# Designing a nanobody against SKIP19

The target is the F-box protein SKIP19 from Arabidopsis thaliana.

Target sequence: MASSSSPPAAMEVGESTNWTELPPELTSAILHRLGAIEILENAQKVCRSWRRVCKDPSMWRKIDMHNLGDLDDMDYNLEIMCRHAVDRSQGGLVDIGIWYFGTVDLLNYIAHRSSNLRSLRLIRCSQITDDGFVEAVVKLPLEELELSYCSFSVESLRVVGQCCLNMKTLKLNKHPQKENDDDALAIAETMPKLRHLQLCGNGLSDTGLNAILDNCSNLEHLDLRRCFNVNLVGDLQKRCFESVKVVRHPNDSIHDIDIGSSEDEDPYDFSDIDLMSGDDDFEGYYDFSGASDFSDYDQFDF

Starting nanobody, numbered sequentially along the chain: QVQLQESGGGLVQAGGSLRLSCAASGFTFSSYYMGWYRQAPGKEREFVATISSGGSTYYADSVKGRFTISRDNAKNTVYLQMNSLKPEDTAVYYCAADWGSEYEDYDYWGQGTQVTVSS

A model of the two together, with the target as the first chain:
């Protein structure tokens, strides 16, 4: 039974189940579904067994720091919490996502401690300079990079592509841009091994798209949502569907991209997006960080 | 980077007192649980005392009533006041820090300070 339940151990899933007495492997499988904030603020405080699992470096191979961006209302510092999570990985970190609070100092902290980092996701991180970003990431063996609603230059992107020679996944999401092929040309020039490319809101034209198709021959997934300067018809459309397994079109729905601050095109529908969605790959629907400080789960204290 | 620096150890006669200090840097001190552990030669490290981010204190049975843990968040410092010292209290005392937990398996450790209680 893989039903994830992180609530109190007394909750009845199959009744008589004491969550604190589960084998470590099952506890780990349940806890892997939680983000770092939920683990550090809640799960590790439940009992000694859960604490032991939460301290296992294998729990920290992937760190998800998703949050709602309301940093002034939080009772804790997310950058310090993130550093703590990175320390728990003991050098085994391979995937980290940082939303809003990323800084050059934090990137350097991660880079110095995570020589095997393969995936870096930065979402709405406005405090990171181009130079700081480049210096941190060119040392990393990245295969996946997400830069969503960040203000990095095309030159930074080019340098990363030149230094991270095994880039296979790039997500470069922006608010819709005026026509500009610079990103597309930099990608085509420096990232020939790409299999997955997401360019939501990019300003590329048919020229930029053809450059990508010419040079990224391994491309399997191409997401062109909100790329309003691409006219995906005729020969170009045929070329995309013959070369790429999955193509998202400029006018396709974007409800799954802007996680944590998504604006539904229909405002009155947003009331339910936090809880249930069959096709939505939105993570962190149930962010209860900072709201649960009941320490009843500390029953193993002296 | 997290750093914990203990001080205040030394040689003291049985029945005497010492006050240990631990200066912390590299993290938001007020958000962390702080603790004291000790290790006598040839023995495993053992819990002595912990203080939560909210100021709640917990003690090993062997030191209750004799030791007092406290913190000064303005100075990023945790203290251990040790009274009525016994020869059995002889050990290296370590400061420790962890995110939000009273459990003894803390993530960050200091270098330790020697306390020796002579009879």
């Amino acid at each position: 039974m893989a039903s994830s339940s992180s609530p109190p151990a007394a909750m009845e899933v199959g009744e008589s189940t004491n969550w604190t007495e589960l084998p470590p492997e099952l506890t780990s499988a349940i806890l892997h579904r939680l983000g770092a904030i939920e683990i550090l603020e809640n799960a590790q405080k439940v009992c000694r067994s859960w604490r032991r699992v939460c301290k296992d470096p294998s729990m920290w191979r992937k760190i998800d720091m998703h949050n709602l961006g309301d940093l002034d209302d939080m009772d804790y510092n997310l950058e310090i919490m993130c550093r703590h999570a990175v320390d728990r990985s003991q050098g085994g970190l391979v995937d980290i996502g940082i939303w809003y609070f990323g800084t050059v100092d934090l990137l350097n902290y991660i880079a110095h401690r995570s020589s095997n980092l393969r995936s870096l996701r930065l979402i709405r991180c406005s405090q990171i300079t181009d130079d700081g970003f480049v210096e941190a990431v060119v040392k990393l063996p990245l295969e996946e990079l997400e830069l969503s609603y960040c203000s990095f230059s095309v030159e930074s992107l080019r340098v990363v592509g030149q230094c991270c020679l095994n880039m296979k996944t790039l997500k470069l999401n922006k608010h819709p841009q005026k026509e500009n092929d610079d990103d597309a040309l930099a990608i085509a020039e420096t990232m020939p091994k790409l299999r997955h490319l997401q360019l939501c809101g990019n300003g590329l034209s048919d020229t930029g798209l053809n450059a990508i198709l010419d040079n990224c021959s391994n491309l399997e997934h191409l997401d062109l949502r909100r790329c309003f300067n691409v006219n995906l018809v005729g020969d170009l459309q045929k070329r995309c569907f013959e070369s790429v397994k999955v193509v998202r079109h400029p006018n396709d729905s974007i409800h799954d991209i802007d996680i944590g601050s998504s604006e539904d095109e229909d405002p009155y529908d947003f009331s339910d997006i936090d809880l249930m969605s069959g096709d939505d790959d939105f993570e962190g629907y149930y962010d209860f960080s900072g709201a649960s400080d009941f320490s009843d789960y500390d029953q193993f204290d002296f | 980077q997290v750093q914990l620096q203990e001080s205040g150890g030394g040689l003291v006669q049985a029945g005497g007192s010492l006050r240990l200090s631990c200066a912390a840097s590299g993290f938001t001190f007020s958000s962390y649980y702080m603790g004291w552990y000790r290790q006598a030669p040839g023995k495993e490290r053992e819990f002595v005392a912990t203080i939560s981010s909210g100021g709640s204190t917990y003690y090993a049975d062997s030191v209750k009533g004799r030791f007092t843990i406290s913190r000064d968040n303005a100075k990023n410092t945790v203290y251990l006041q040790m009274n009525s010292l016994k020869p059995e209290d002889t050990a290296v005392y370590y400061c420790a820090a962890d995110w939000g937990s009273e459990y003894e398996d803390y993530d960050y450790w200091g270098q330790g300070t020697q306390v020796t209680v002579s009879s």

All structures and binding outcomes here are computed predictions, not measurements.

1. True or false: the nanobody edited with S30D+S31I+Y33A would outperform the starting design. False, the two are predicted to do equally poorly. With or without these CDR1 edits, the binder has no reliable placement on the target, so the starting design stays.

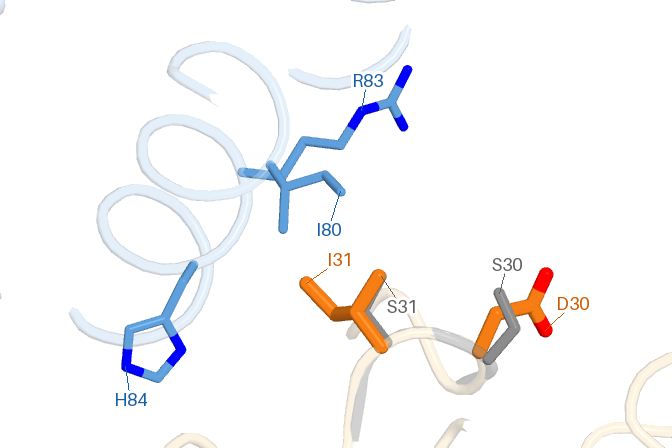
S31I and S30D near target I80, R83 and H84, with the old binder overlaid on the new pose, old side chains gray, new ones orange and target residues blue. In every panel, a dashed line is a polar contact in that particular model; the text counts only contacts that most of the models share.

2. If Y32Q+W99M+E102Y+D105Y were the only difference from the starting design, would predicted binding remain the same? Yes, it would be just as poor. Removing two aromatic side chains and turning two CDR3 acids into tyrosines still yields no trustworthy contacts, and the edits are dropped.

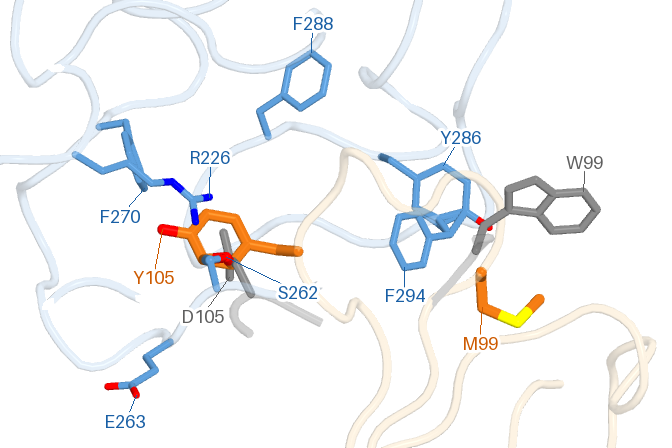
D105Y and W99M, with target residues including R226, F270, Y286 and F288.

3. Is binding impaired by W99S+E104Y+D105Y+Y108L? No, it is predicted to stay equally poor. This reworked CDR3 also leaves the binder's position uncertain, so the starting design stands.

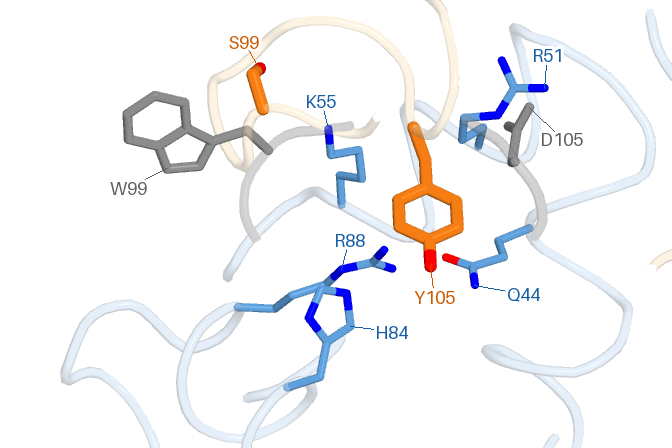
D105Y and W99S, with target Q44, R51, K55, H84 and R88.

4. Does T28E+S30D+S31Y+Y33A make a better or a worse binder? A far better one, by prediction, and it becomes the best design so far. The binder now has a defined pose, with its E28 against target I80 and its Y31 against target N77 and I80. Its D30 and A33 make no lasting contact. Both also appeared in round 1, so the difference from that round lies in E28, Y31 or the pair. A broad tyrosine ring plausibly suits the nonpolar surface of target I80.

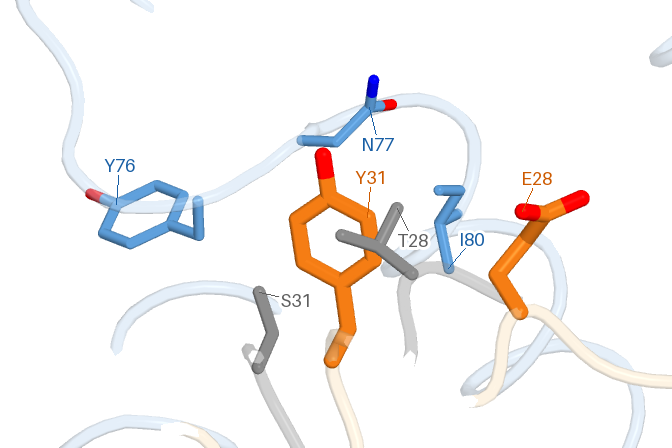
S31Y and T28E, with target Y76, N77 and I80.

5. True or false: the S53R+E104D variant would outperform the best design so far. False, the two would roughly tie in predicted binding. Binder S53 had no steady partner, whereas R53 forms a salt bridge with target E41, rests on target F302 and hydrogen-bonds to its backbone. Either acid at binder position 104 pairs with target R48. The pose shifts, however, and binder Y103 loses its hydrogen bond to the target K45 backbone, perhaps offsetting the gains. Neither edit is kept.

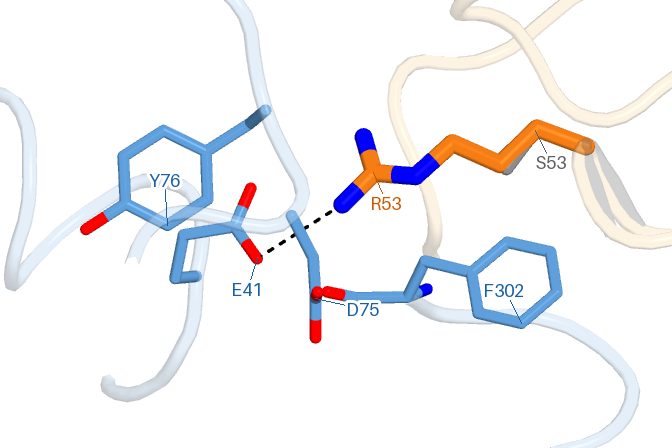
S53R, with target E41, D75, Y76 and F302.

6. If T50I were the only change to the best design so far, would binding remain the same? No, it is predicted to decrease, and the edit is dropped. Neither side chain at this CDR2 position steadily touches the target, so the effect is probably indirect. Despite some new contacts elsewhere, binder Y31 loses target N77, binder W99 loses target L40, and binder Y103 loses its bond to the target K45 backbone.

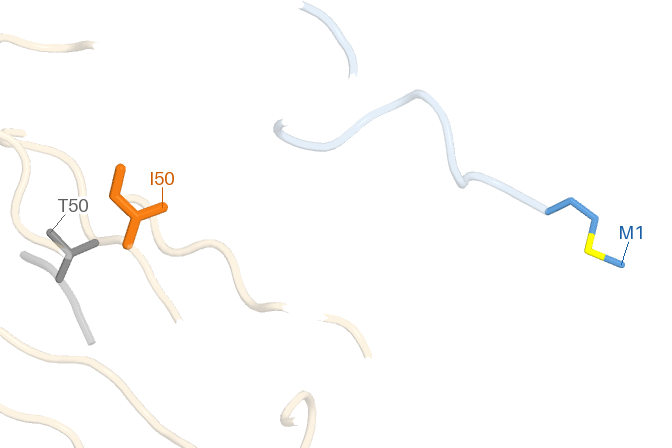
T50I, with target M1.

7. Is binding impaired by S53R+Y58N+S101L? No, it is expected to stay about the same. Binder R53 again pairs with target E41, binder position 58 remains out of contact, and binder L101 gives up serine's faint touch on target R51. Elsewhere, CDR3 acids gain salt bridges to target K55 and R88 but lose others to target R51, possibly an even trade. The edits are set aside.

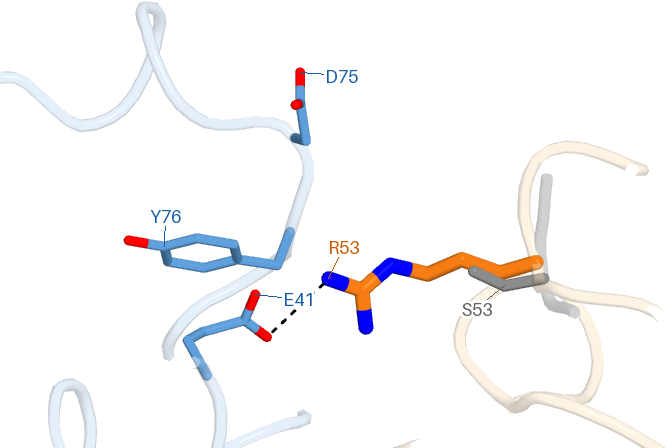
S53R, with target E41, D75 and Y76.

8. Would you expect F27Y+E28D to give a better or a worse binder? A worse one is predicted, so neither edit stays. Binder Y27 lies against target I80 and R83, where phenylalanine had no steady contact, but the shorter binder D28 only grazes I80. As the pose shifts, binder Y32 moves from target H84 to I80, and binder Y106 loses a backbone hydrogen bond with target K55. This rearrangement may cost more than the new packing earns.

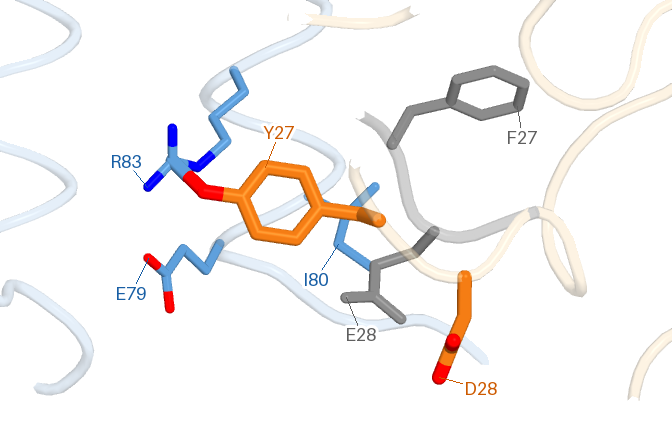
F27Y and E28D, with target E79, I80 and R83.

9. True or false: the E28T+S53E variant would outperform the best design so far. False, it is predicted to do far worse and is discarded. No dependable pose remains. Removing binder E28 sacrifices its packing against target I80, and binder E53 might repel target E41, the acid that arginine reached from this position. The two effects cannot be separated.

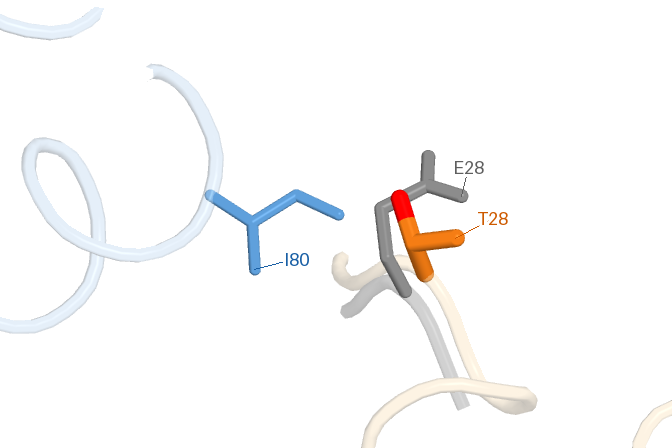
E28T, with target I80.

10. If F27R+E102P+Y106F were the only difference, would binding remain the same? No, predicted binding would increase, making this the best design so far. Where binder F27 had no steady partner, R27 lies along target R83, forms a salt bridge with target D87 and hydrogen-bonds to target Y109. Binder P102 adds packing against target K45, while binder F106 lacks the earlier backbone bond with target K55. The pose shifts, and binder E28 leaves target I80. Arginine's reach and charge are a plausible source of the gain, though no edit is tested alone.

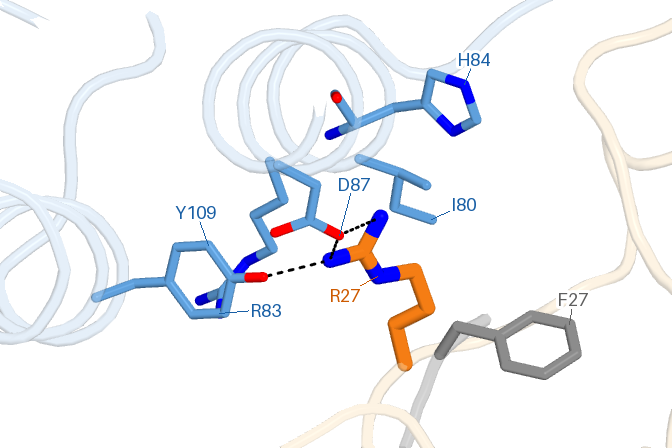
F27R, with target I80, R83, H84, D87 and Y109.

11. Is binding impaired by Y103D+F106W+D107W? Yes, severely in the prediction, and the edits are rejected. The binder can no longer be placed reliably. Its Y103 had nestled against target K45, C47, R48 and R51, and its D107 had formed salt bridges with target K55 and R88 and a hydrogen bond with target H84. Its F106 had only brushed the surface. Losing the ring or the charge pairs could explain the drop, as could crowding by the tryptophans.

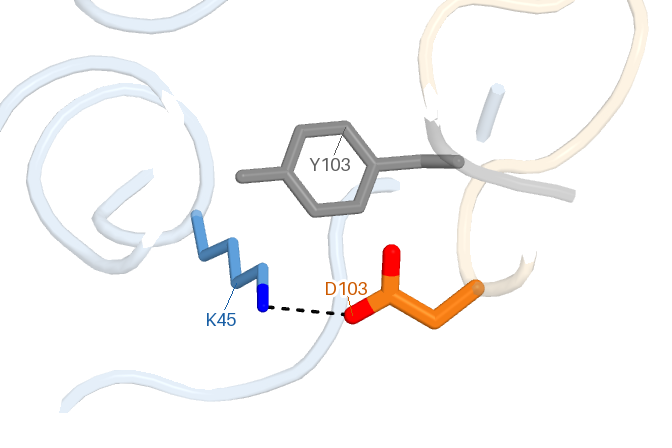
Y103D, with target K45.

12. Does G100D+P102S+F106Y turn this into a better or a worse binder? A better one, as modeled, and all three edits are carried forward. Binder G100 scarcely reached target K45, whereas D100 rests against it and engages target R51 through a salt bridge and a backbone hydrogen bond. Binder S102 touches target K45 more lightly than proline did, and the restored binder Y106 only skims target K55. An extra acid facing this basic patch is the likeliest explanation, although it is not isolated.

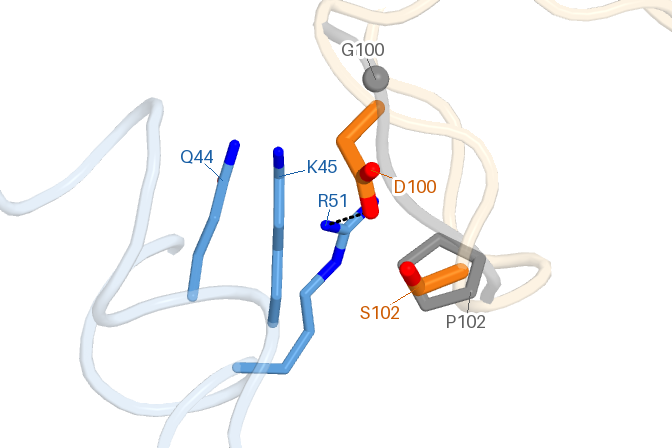
P102S and G100D, with target Q44, K45 and R51.

13. True or false: S53R+Y58N+S101L, repeated from round 7, would improve on the best design so far. False, predicted binding is probably weaker, and the edits are left out. Binder R53 pairs with target E41, binder N58 has no partner, and binder L101 now presses against target K45 and R51. Meanwhile, binder R27 loses target I80 and binder Y103 loses its hydrogen bond to the target C47 backbone, which may outweigh the additions.

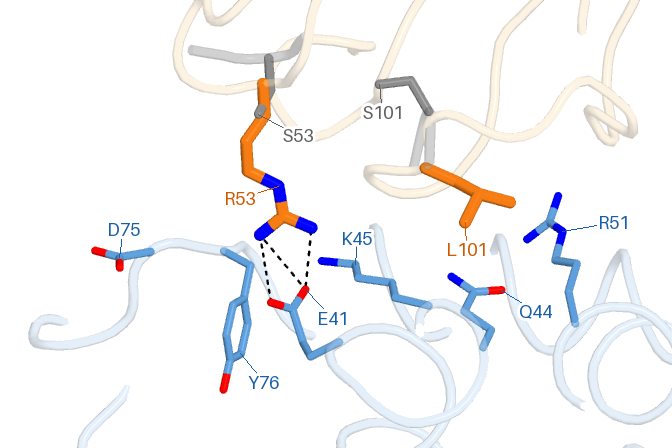
S101L and S53R, with target residues including E41, K45 and R51.

14. If A33T were the only change, would binding remain the same? No, it is predicted to fall sharply, so alanine stays. Neither side chain makes steady target contact, yet binder R27 trades target R83, D87 and Y109 for a salt bridge with target E79. The larger, branched threonine may reshape CDR1, but the contacts do not show how.

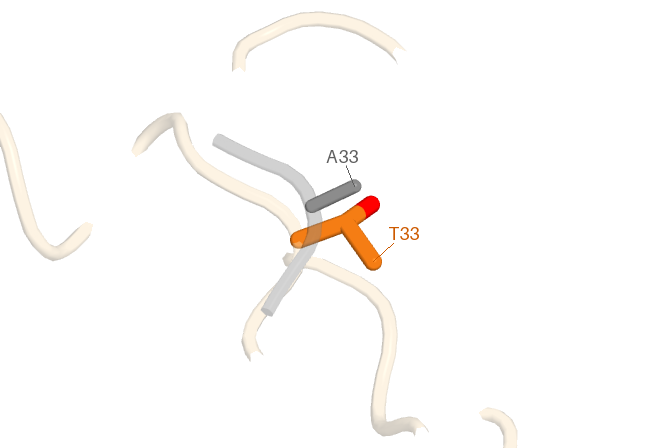
A33T, with no target residue close enough to be drawn.

The best design overall comes from round 12. It carries F27R+T28E+S30D+S31Y+Y33A+G100D+E102S and is predicted to bind far better than the start, with moderate confidence in its modeled interface.

Final sequence: QVQLQESGGGLVQAGGSLRLSCAASGREFDYYAMGWYRQAPGKEREFVATISSGGSTYYADSVKGRFTISRDNAKNTVYLQMNSLKPEDTAVYYCAADWDSSYEDYDYWGQGTQVTVSS

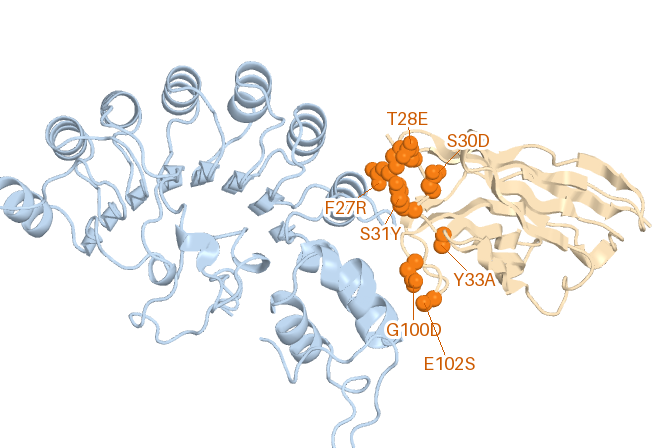
The final complex, with the target pale blue, the binder pale orange and side chains that differ from the start as orange spheres.

Against SKIP19, the predictions favor an acidic CDR3, with binder D98, D100, D105 and D107 facing the basic patch formed by target R51, K55 and R88. They also favor aromatic side chains. Binder Y31, Y32 and W99 cover the surface around target Y76, I80 and H84, binder Y103 sits among target K45, C47, R48 and R51, and binder Y108 meets target H84 and D87. A long, positive side chain at binder position 27 complements target D87 and Y109.

The predictions argue against A33T and T50I, even though neither position steadily touches the target. They also disfavor the combinations that replace binder E28, or binder Y103 and D107. A salt bridge from binder position 53 to target E41 brings no net gain in any combination tried, which suggests weighing each new contact against those it displaces.